The site on archaeal endonuclease III poses a problem of solvation. It is rich in arginines and exposed loop backbone, with only scattered hydrophobic side chains, so a binder must make up for the water it strips from these polar groups.

The target sequence was: METPERMTVITLLMRERYGDIDERPREPRDPYRTLIGCVLSHRTRDENSSRAARNLFEEIEGPLDLLTMNQDTLKELIRCSGFYNQKARSIVAISRVLVDDFGGMVPDDRATLMGLPGVGPKTADIVLSHAYQKPAIAVDVHVSRVARRLGLAPDDAGPERVKEALESLVPPDSYRFVDNAFVRHGKEYCRNSKPRCSGCFLRELCTYPGSQSQ

The starting design, a helical minibinder of 69 residues, was: SDAIQDFLFFIMNNPAEAAEELMSPAGRREFRRFIEQLRREGEDDQAEDFAELLDFDDSAELAYYLAQD

Here is the predicted structure of the unmutated complex.
């Protein structure tokens, strides 16, 4: 089976298994809140980063508010997010660039977003897709692992090659579903350690050598 | 404490080396003590975040997670 046909079947099976994933476009989110919220989510549990973002945005609305905030107050608001000292420095640096160079606005261009301090491909793609409704698959560790193990990208592919491969295989209106489904699959079946290959509903379509040792 | 912040700074600036350390038995023991110190200081949320790093069993994937922006 050719890879595009195989990806079509994978997507159909995932839609059946993960039918509760909402693939409809969401209302556009505030770009600054999306950007900062994503930075707060780095290397942190979703529950903790969501609480940090909520604490912060109860006190600020935009980058000017952030830049006028006392540093100790900022750190306390986001303290529940892992690496909060480093994150405080990053969101101040980001906010400074937004005010000085972009009139306080968050750019809507991927290359420009990736030029912001502490903002890489994943964060840029989240901002594009969630705040600016520009379809993009954001590649995290789960998406990368699942794509490589399913043989949809080379085993040694970096995140940008994984993104390119996935985006070439699905229509843009499916990017949000595929992103969410691959994250969920990486958590529930295709785990980092001890993947559940014997119970995996994609087993017949999977090229991962470990799937054969179940 | 300053020791905790120094360790976090090391992780952020050396994700590949930190990931290799966390895969070693000695590194895991030291990191568990660090997590316990966080809990004793009332930093339960951070302790939970860092405890999840011990669930990785692949150095390259942990390095990617630590470095991902």
């Amino acid at each position: 089976m050719e890879t595009p046909e195989r990806m079509t079947v994978i997507t159909l099976l995932m839609r059946e298994r993960y039918g509760d994933i909402d693939e409809r476009p969401r209302e556009p989110r505030d770009p600054y809140r999306t950007l900062i919220g994503c930075v707060l989510s780095h290397r942190t549990r979703d529950e903790n980063s969501s609480r940090a973002a909520r604490n912060l945005f109860e006190e600020i609305e935009g980058p000017l508010d952030l830049l006028t905030m006392n540093q100790d107050t900022l750190k306390e608001l986001i303290r529940c997010s892992g690496f909060y000292n480093q994150k405080a420095r990053s969101i101040v640096a980001i906010s400074r660039v937004l005010v000085d160079d972009f009139g306080g606005m968050v750019p809507d261009d991927r290359a420009t977003l990736m030029g912001l301090p502490g903002v890489g491909p994943k964060t840029a793609d989240i901002v594009l897709s969630h705040a600016y409704q520009k379809p993009a698959i954001a590649v995290d560790v789960h998406v990368s692992r699942v794509a490589r193990r399913l043989g949809l990208a080379p085993d040694d592919a970096g995140p940008e090659r994984v993104k390119e491969a996935l985006e070439s295989l699905v229509p843009p209106d499916s990017y949000r579903f595929v992103d969410n489904a691959f994250v969920r699959h990486g958590k529930e079946y295709c785990r980092n350690s001890k993947p559940r290959c014997s119970g995996c509903f994609l087993r017949e379509l999977c090229t991962y050598p470990g799937s054969q040792s179940q | 404490s300053d020791a905790i912040q120094d360790f976090l700074f090391f992780i952020m600036n050396n994700p590949a080396e930190a990931a290799e350390e966390l895969m070693s038995p000695a590194g895991r023991r030291e990191f568990r003590r660090f997590i316990e110190q966080l809990r004793r200081e009332g930093e339960d949320d951070q302790a939970e975040d860092f405890a999840e790093l011990l669930d990785f069993d692949d150095s390259a994937e942990l390095a990617y997670y630590l470095a991902q922006d």

All structures and binding effects described here were computed, not measured. Each round made substitutions in the best design so far, called the parent.

## Round 1: F50L/Y65M/D69G

F50L/Y65M/D69G sharply reduced predicted binding. In the parent, F50 lay against target F83, Y65 against target R43 and V141, and D69 paired with target R43 while hydrogen-bonding to the target's G120 and T123. The variant could not be placed reliably, so the damage could not be traced to any one substitution.

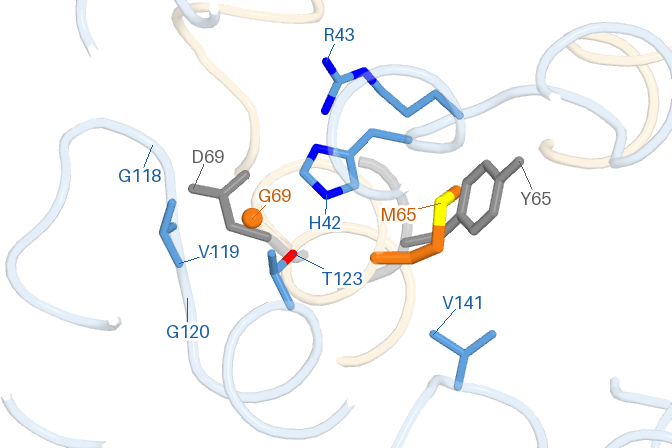
D69G and Y65M near target H42, R43, G120 and V141, with old side chains gray, new ones orange and target residues blue. Only one of the repeated predictions is pictured each time, with dashes for its possible hydrogen bonds; the text counts only contacts that most of the models share.

## Round 2: E43L/Y65F/D69Q

E43L/Y65F/D69Q was expected to hurt badly. It removed the charges that paired with target R79 and R43, along with the tyrosine hydroxyl that bonded to the backbone of target T44. No dependable complex emerged to show which loss mattered, and the starting design remained the parent.

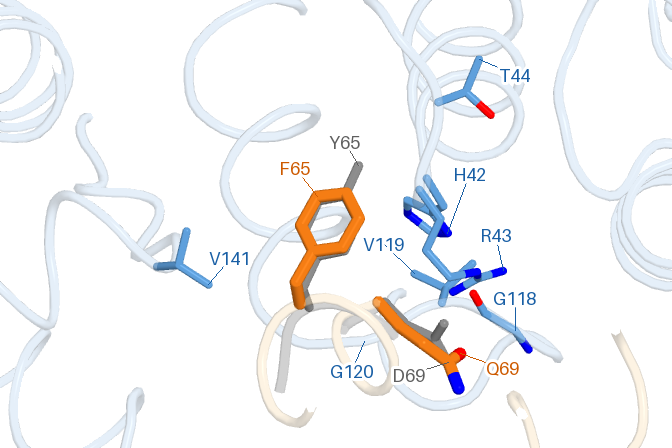
D69Q and Y65F beside target H42, R43, T44 and V141.

## Round 3: M12L

M12L improved predicted binding and was carried forward. In the binder's first helix, leucine touched target R43, F83 and Q86, just as methionine had. The contacts therefore did not explain the gain, although a less flexible side chain may cost less entropy to hold in place.

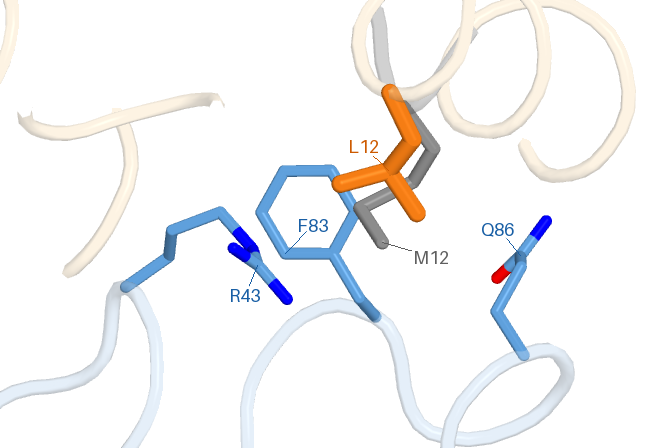
M12L with target R43, F83 and Q86.

## Round 4: D55H/E61Q/Y64V

With D55H/E61Q/Y64V, predicted binding fell steeply. Binder D55 had only grazed target N192 and S193, but in helix 5, E61 had formed a salt bridge with target R145 and Y64 had covered target D140, V141 and P159. The variant's placement was too uncertain to separate these effects, and it was dropped.

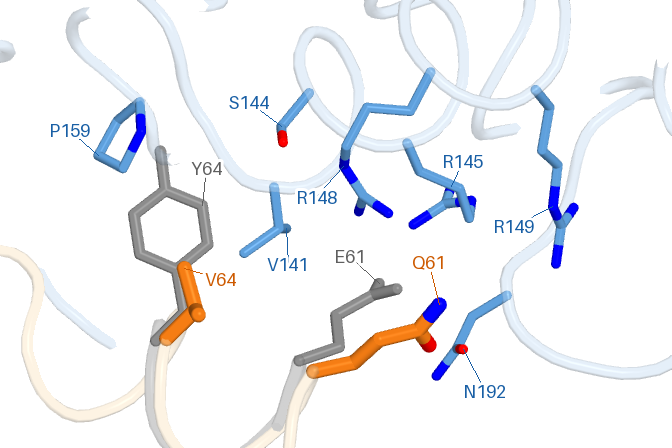
Y64V and E61Q, superposed on the parent's pose, near target V141, R145 and P159.

## Round 5: L53F

L53F left predicted binding essentially unchanged and was not kept. This helix 4 leucine had no consistent partner on the target, whereas phenylalanine reached target F83. An added aromatic contact was evidently not enough to make a better design.

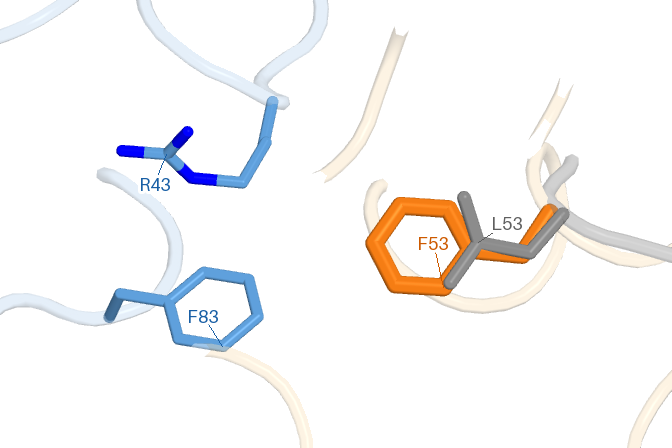
L53F next to target R43 and F83.

## Round 6: E61D

E61D was expected to hurt, so the parent stayed. Glutamate had lain along target V141, R145 and N192, pairing with R145; aspartate, a methylene shorter, paired with target R148 instead. Elsewhere, binder D55 and F56 gained contacts with target S193 and N192, while binder Q46, F50 and Q68 lost theirs with target Y84, F83 and K122. The shorter reach may have shifted the whole binder.

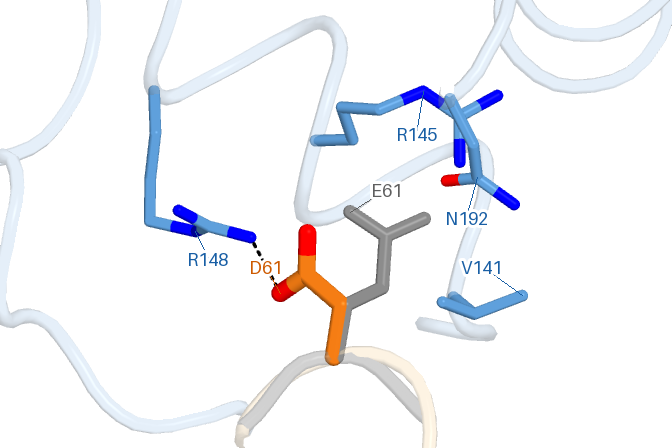
E61D among target V141, R145, R148 and N192.

## Round 7: E52L

E52L was expected to help, and the variant became the parent. The helix 4 glutamate had both leaned on target R45 and formed a salt bridge with it; leucine kept only the packing. Arginine has an aliphatic stem, and covering it may have been worth more than an ion pair competing with water.

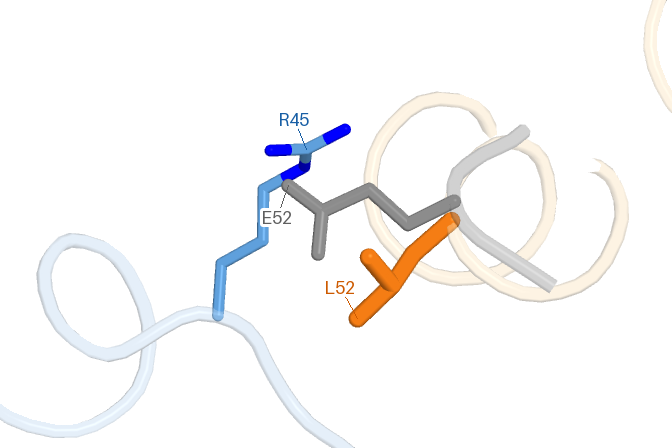
E52L alongside target R45.

## Round 8: D45E/D49S/E61L

D45E/D49S/E61L caused a large drop in predicted binding and was discarded. Binder D45 had paired with target R51, and E61 with target R145, while D49 had hydrogen-bonded to target N48 and the backbone of target R45 and G82. Changing side-chain lengths could have upset that geometry, but there was no trustworthy model to check.

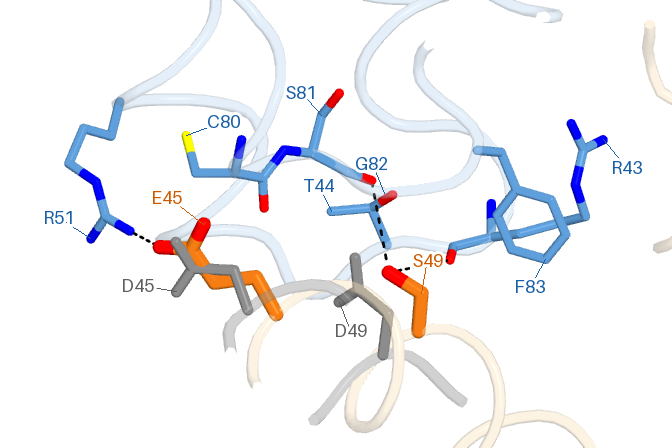
D49S and D45E near target T44, R51, C80 and G82.

## Round 9: D49N/Q68E/D69R

D49N/Q68E/D69R improved predicted binding, and all three substitutions entered the parent. Binder N49 kept the hydrogen bonds to target R45 and N48 but exchanged the backbone of target G82 for that of C80; an amide can donate hydrogen bonds as well as accept them. Binder E68 gained a salt bridge with target K122. Binder R69 stayed against target G118 but gave up the aspartate's other contacts, including the salt bridge with target R43.

Elsewhere, binder Q46 gained hydrogen bonds to the backbone of target R79 and S81, and binder E48 bonded to target N48. No single substitution could be credited, but the network around binder D69 proved dispensable in this setting.

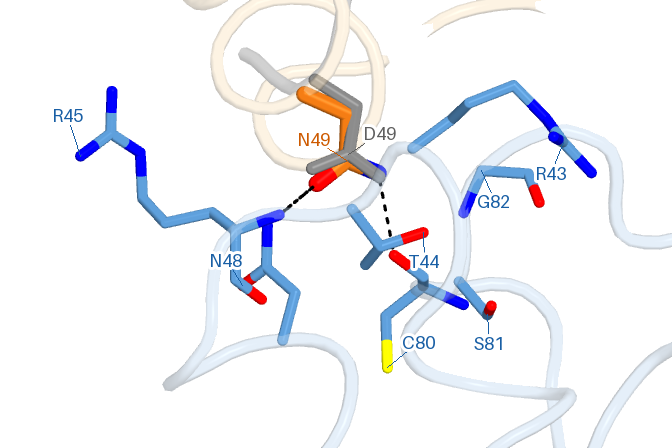
D49N amid target T44, R45, N48, C80 and G82.

## Round 10: L12R/E43Y/D45E

After L12R/E43Y/D45E, predicted binding was greatly reduced, and the parent stood. The substitutions put a charge where leucine had met target F83 and Q86, removed the acid paired with target R79, and lengthened the one paired with target R51. Each was a plausible liability, though the binder's position was left unresolved.

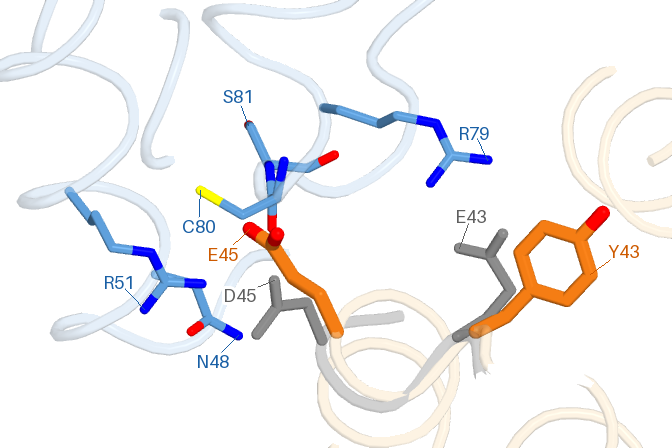
D45E and E43Y, overlaid on the parent's pose, with target N48, R51 and R79.

## Round 11: N49E/E68K/R69Q

N49E/E68K/R69Q was expected to hurt severely and was set aside. Lysine at binder position 68 would have faced the like charge of target K122, and glutamate at 49 may have been too long for the niche by target T44, N48 and C80. Binder R69 had only rested on target G118. Without a credible complex, these explanations remained inferences.

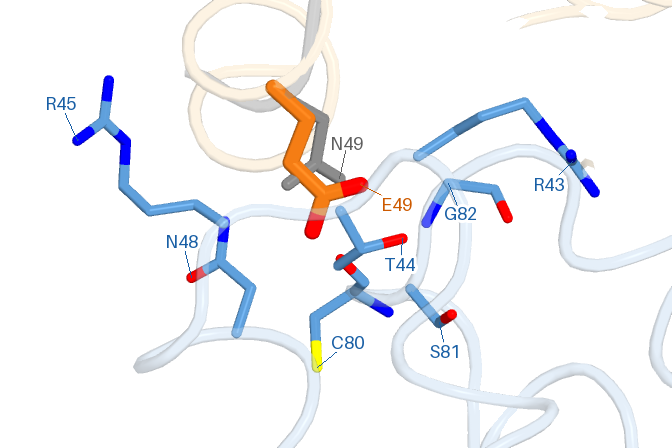
N49E, placed on the parent's pose, near target T44, R45, N48 and C80.

## Round 12: Y65W

Y65W made no appreciable difference to predicted binding, so tyrosine stayed. Tryptophan still lay against target R43 and V141 but lacked the hydrogen bond to the backbone of target T44. Either that bond contributed little or the larger ring compensated for it.

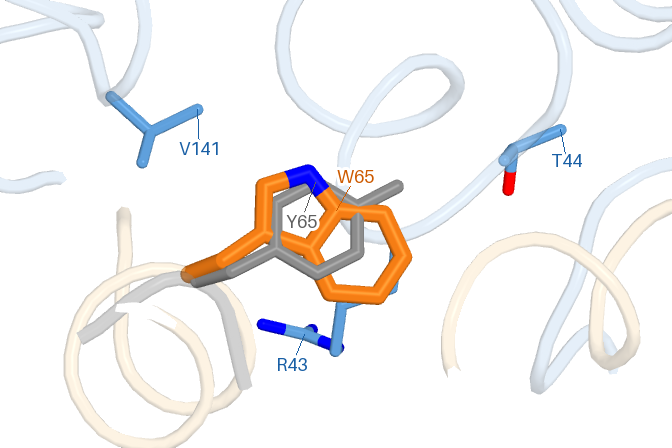
Y65W with target R43, T44 and V141.

## Round 13: E61W

With E61W, predicted binding held about level, and the parent was retained. Tryptophan lost the salt bridge with target R145 but spread across target V141, S144, R145, R148 and N192. Together with E61D, this suggested that reaching R145 mattered more than carrying a negative charge.

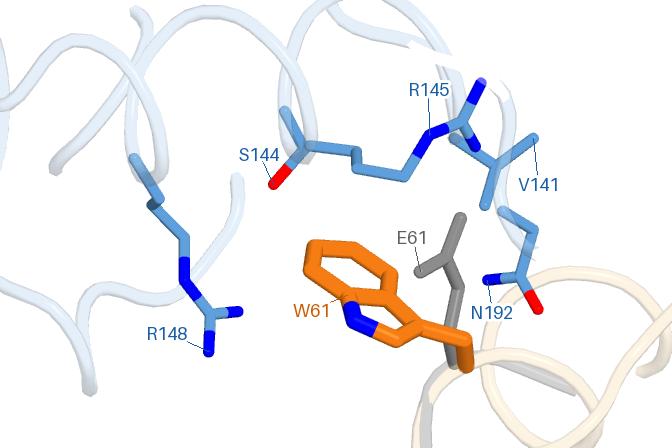
E61W beside target V141, S144, R145, R148 and N192.

## Round 14: E68D

E68D was expected neither to help nor to hurt, and was not adopted. Aspartate preserved the salt bridge with target K122 and the main-chain hydrogen bond to target R43, while losing contact with target D140 and V141. Charge seemed to count for more than length here.

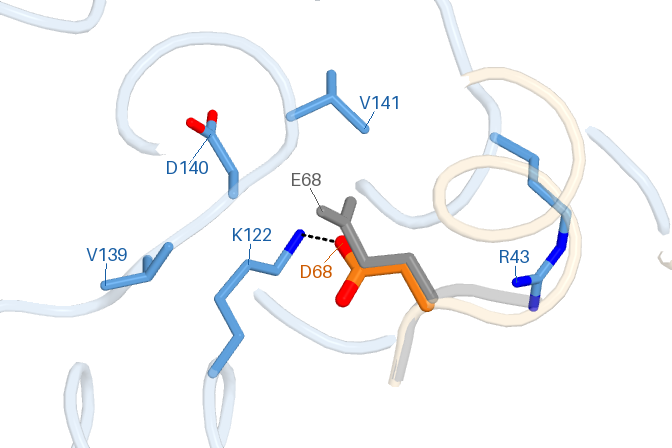
E68D near target R43, K122, D140 and V141.

## Round 15: Y64S

Y64S left predicted binding much as it was, and was not carried forward. Tyrosine had bonded to the backbone of target V139 and covered target D140, V141 and P159; serine merely brushed V141. The contacts did not explain this tolerance, and the ring apparently contributed less than its footprint implied.

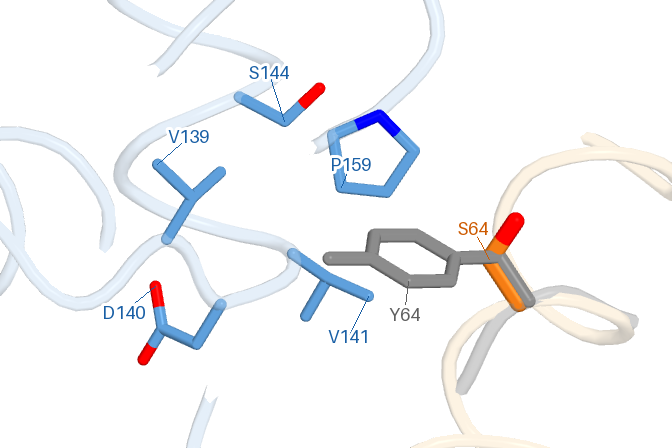
Y64S with target V139, D140, V141 and P159.

## Round 16: E48W/N49F/Y64F

E48W/N49F/Y64F reduced predicted binding by a wide margin. Binder W48 settled against target T44 and R45, and F49 against target R43 and F83, both losing their hydrogen bonds. Binder D45 and Q46 also lost theirs, to target N48 and to target R79 and S81, while binder Q5 gained packing against target N85. Binder F64 kept the ring's contacts without the bond to target V139. Since serine had been tolerated there, the bulky helix 4 substitutions were the likelier cause.

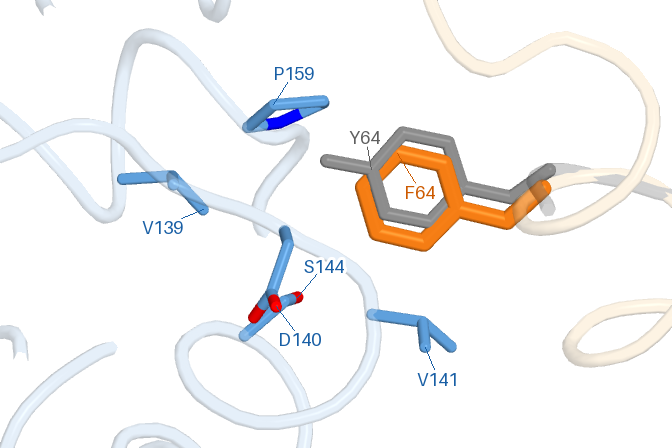
Y64F next to target V139, D140, V141, S144 and P159.

## What the target wants

The best design came from round 9 and carried M12L/D49N/E52L/Q68E/D69R. Its predicted binding was far better than the starting design's, and its interface was modelled with confidence.

Its sequence was: SDAIQDFLFFILNNPAEAAEELMSPAGRREFRRFIEQLRREGEDDQAENFALLLDFDDSAELAYYLAER

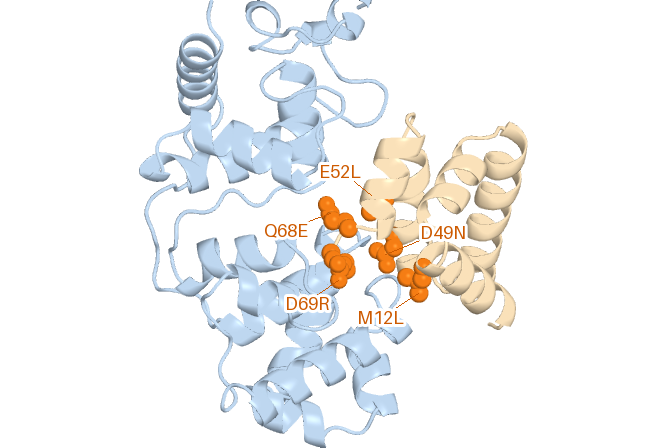
The whole final complex, with the target pale blue, the binder pale orange and the side chains that differ from the start as orange spheres.

The predictions favored a hydrophobic group of binder L8, I11, L12 and F50 around target F83, with leucine preferred to methionine at 12, and another leucine at 52 against target R45. Nearby, they favored a polar face on helix 4, where D45, Q46, E48 and N49 engaged target N48, R51 and exposed backbone. Toward the binder's C-terminus, they supported a side chain at 61 long enough to reach target R145, tyrosine or tryptophan at 65, and either acid at 68 opposite target K122. Binder positions 53 and 64 tolerated the single substitutions tried.

The predictions argued against shortening binder E61 to aspartate. Less certainly, because the substitutions came in groups, they also disfavored bulky rings at 48 and 49, a longer acid at 45 or 49, loss of the acid at 43, and positive charge at 12 or 68.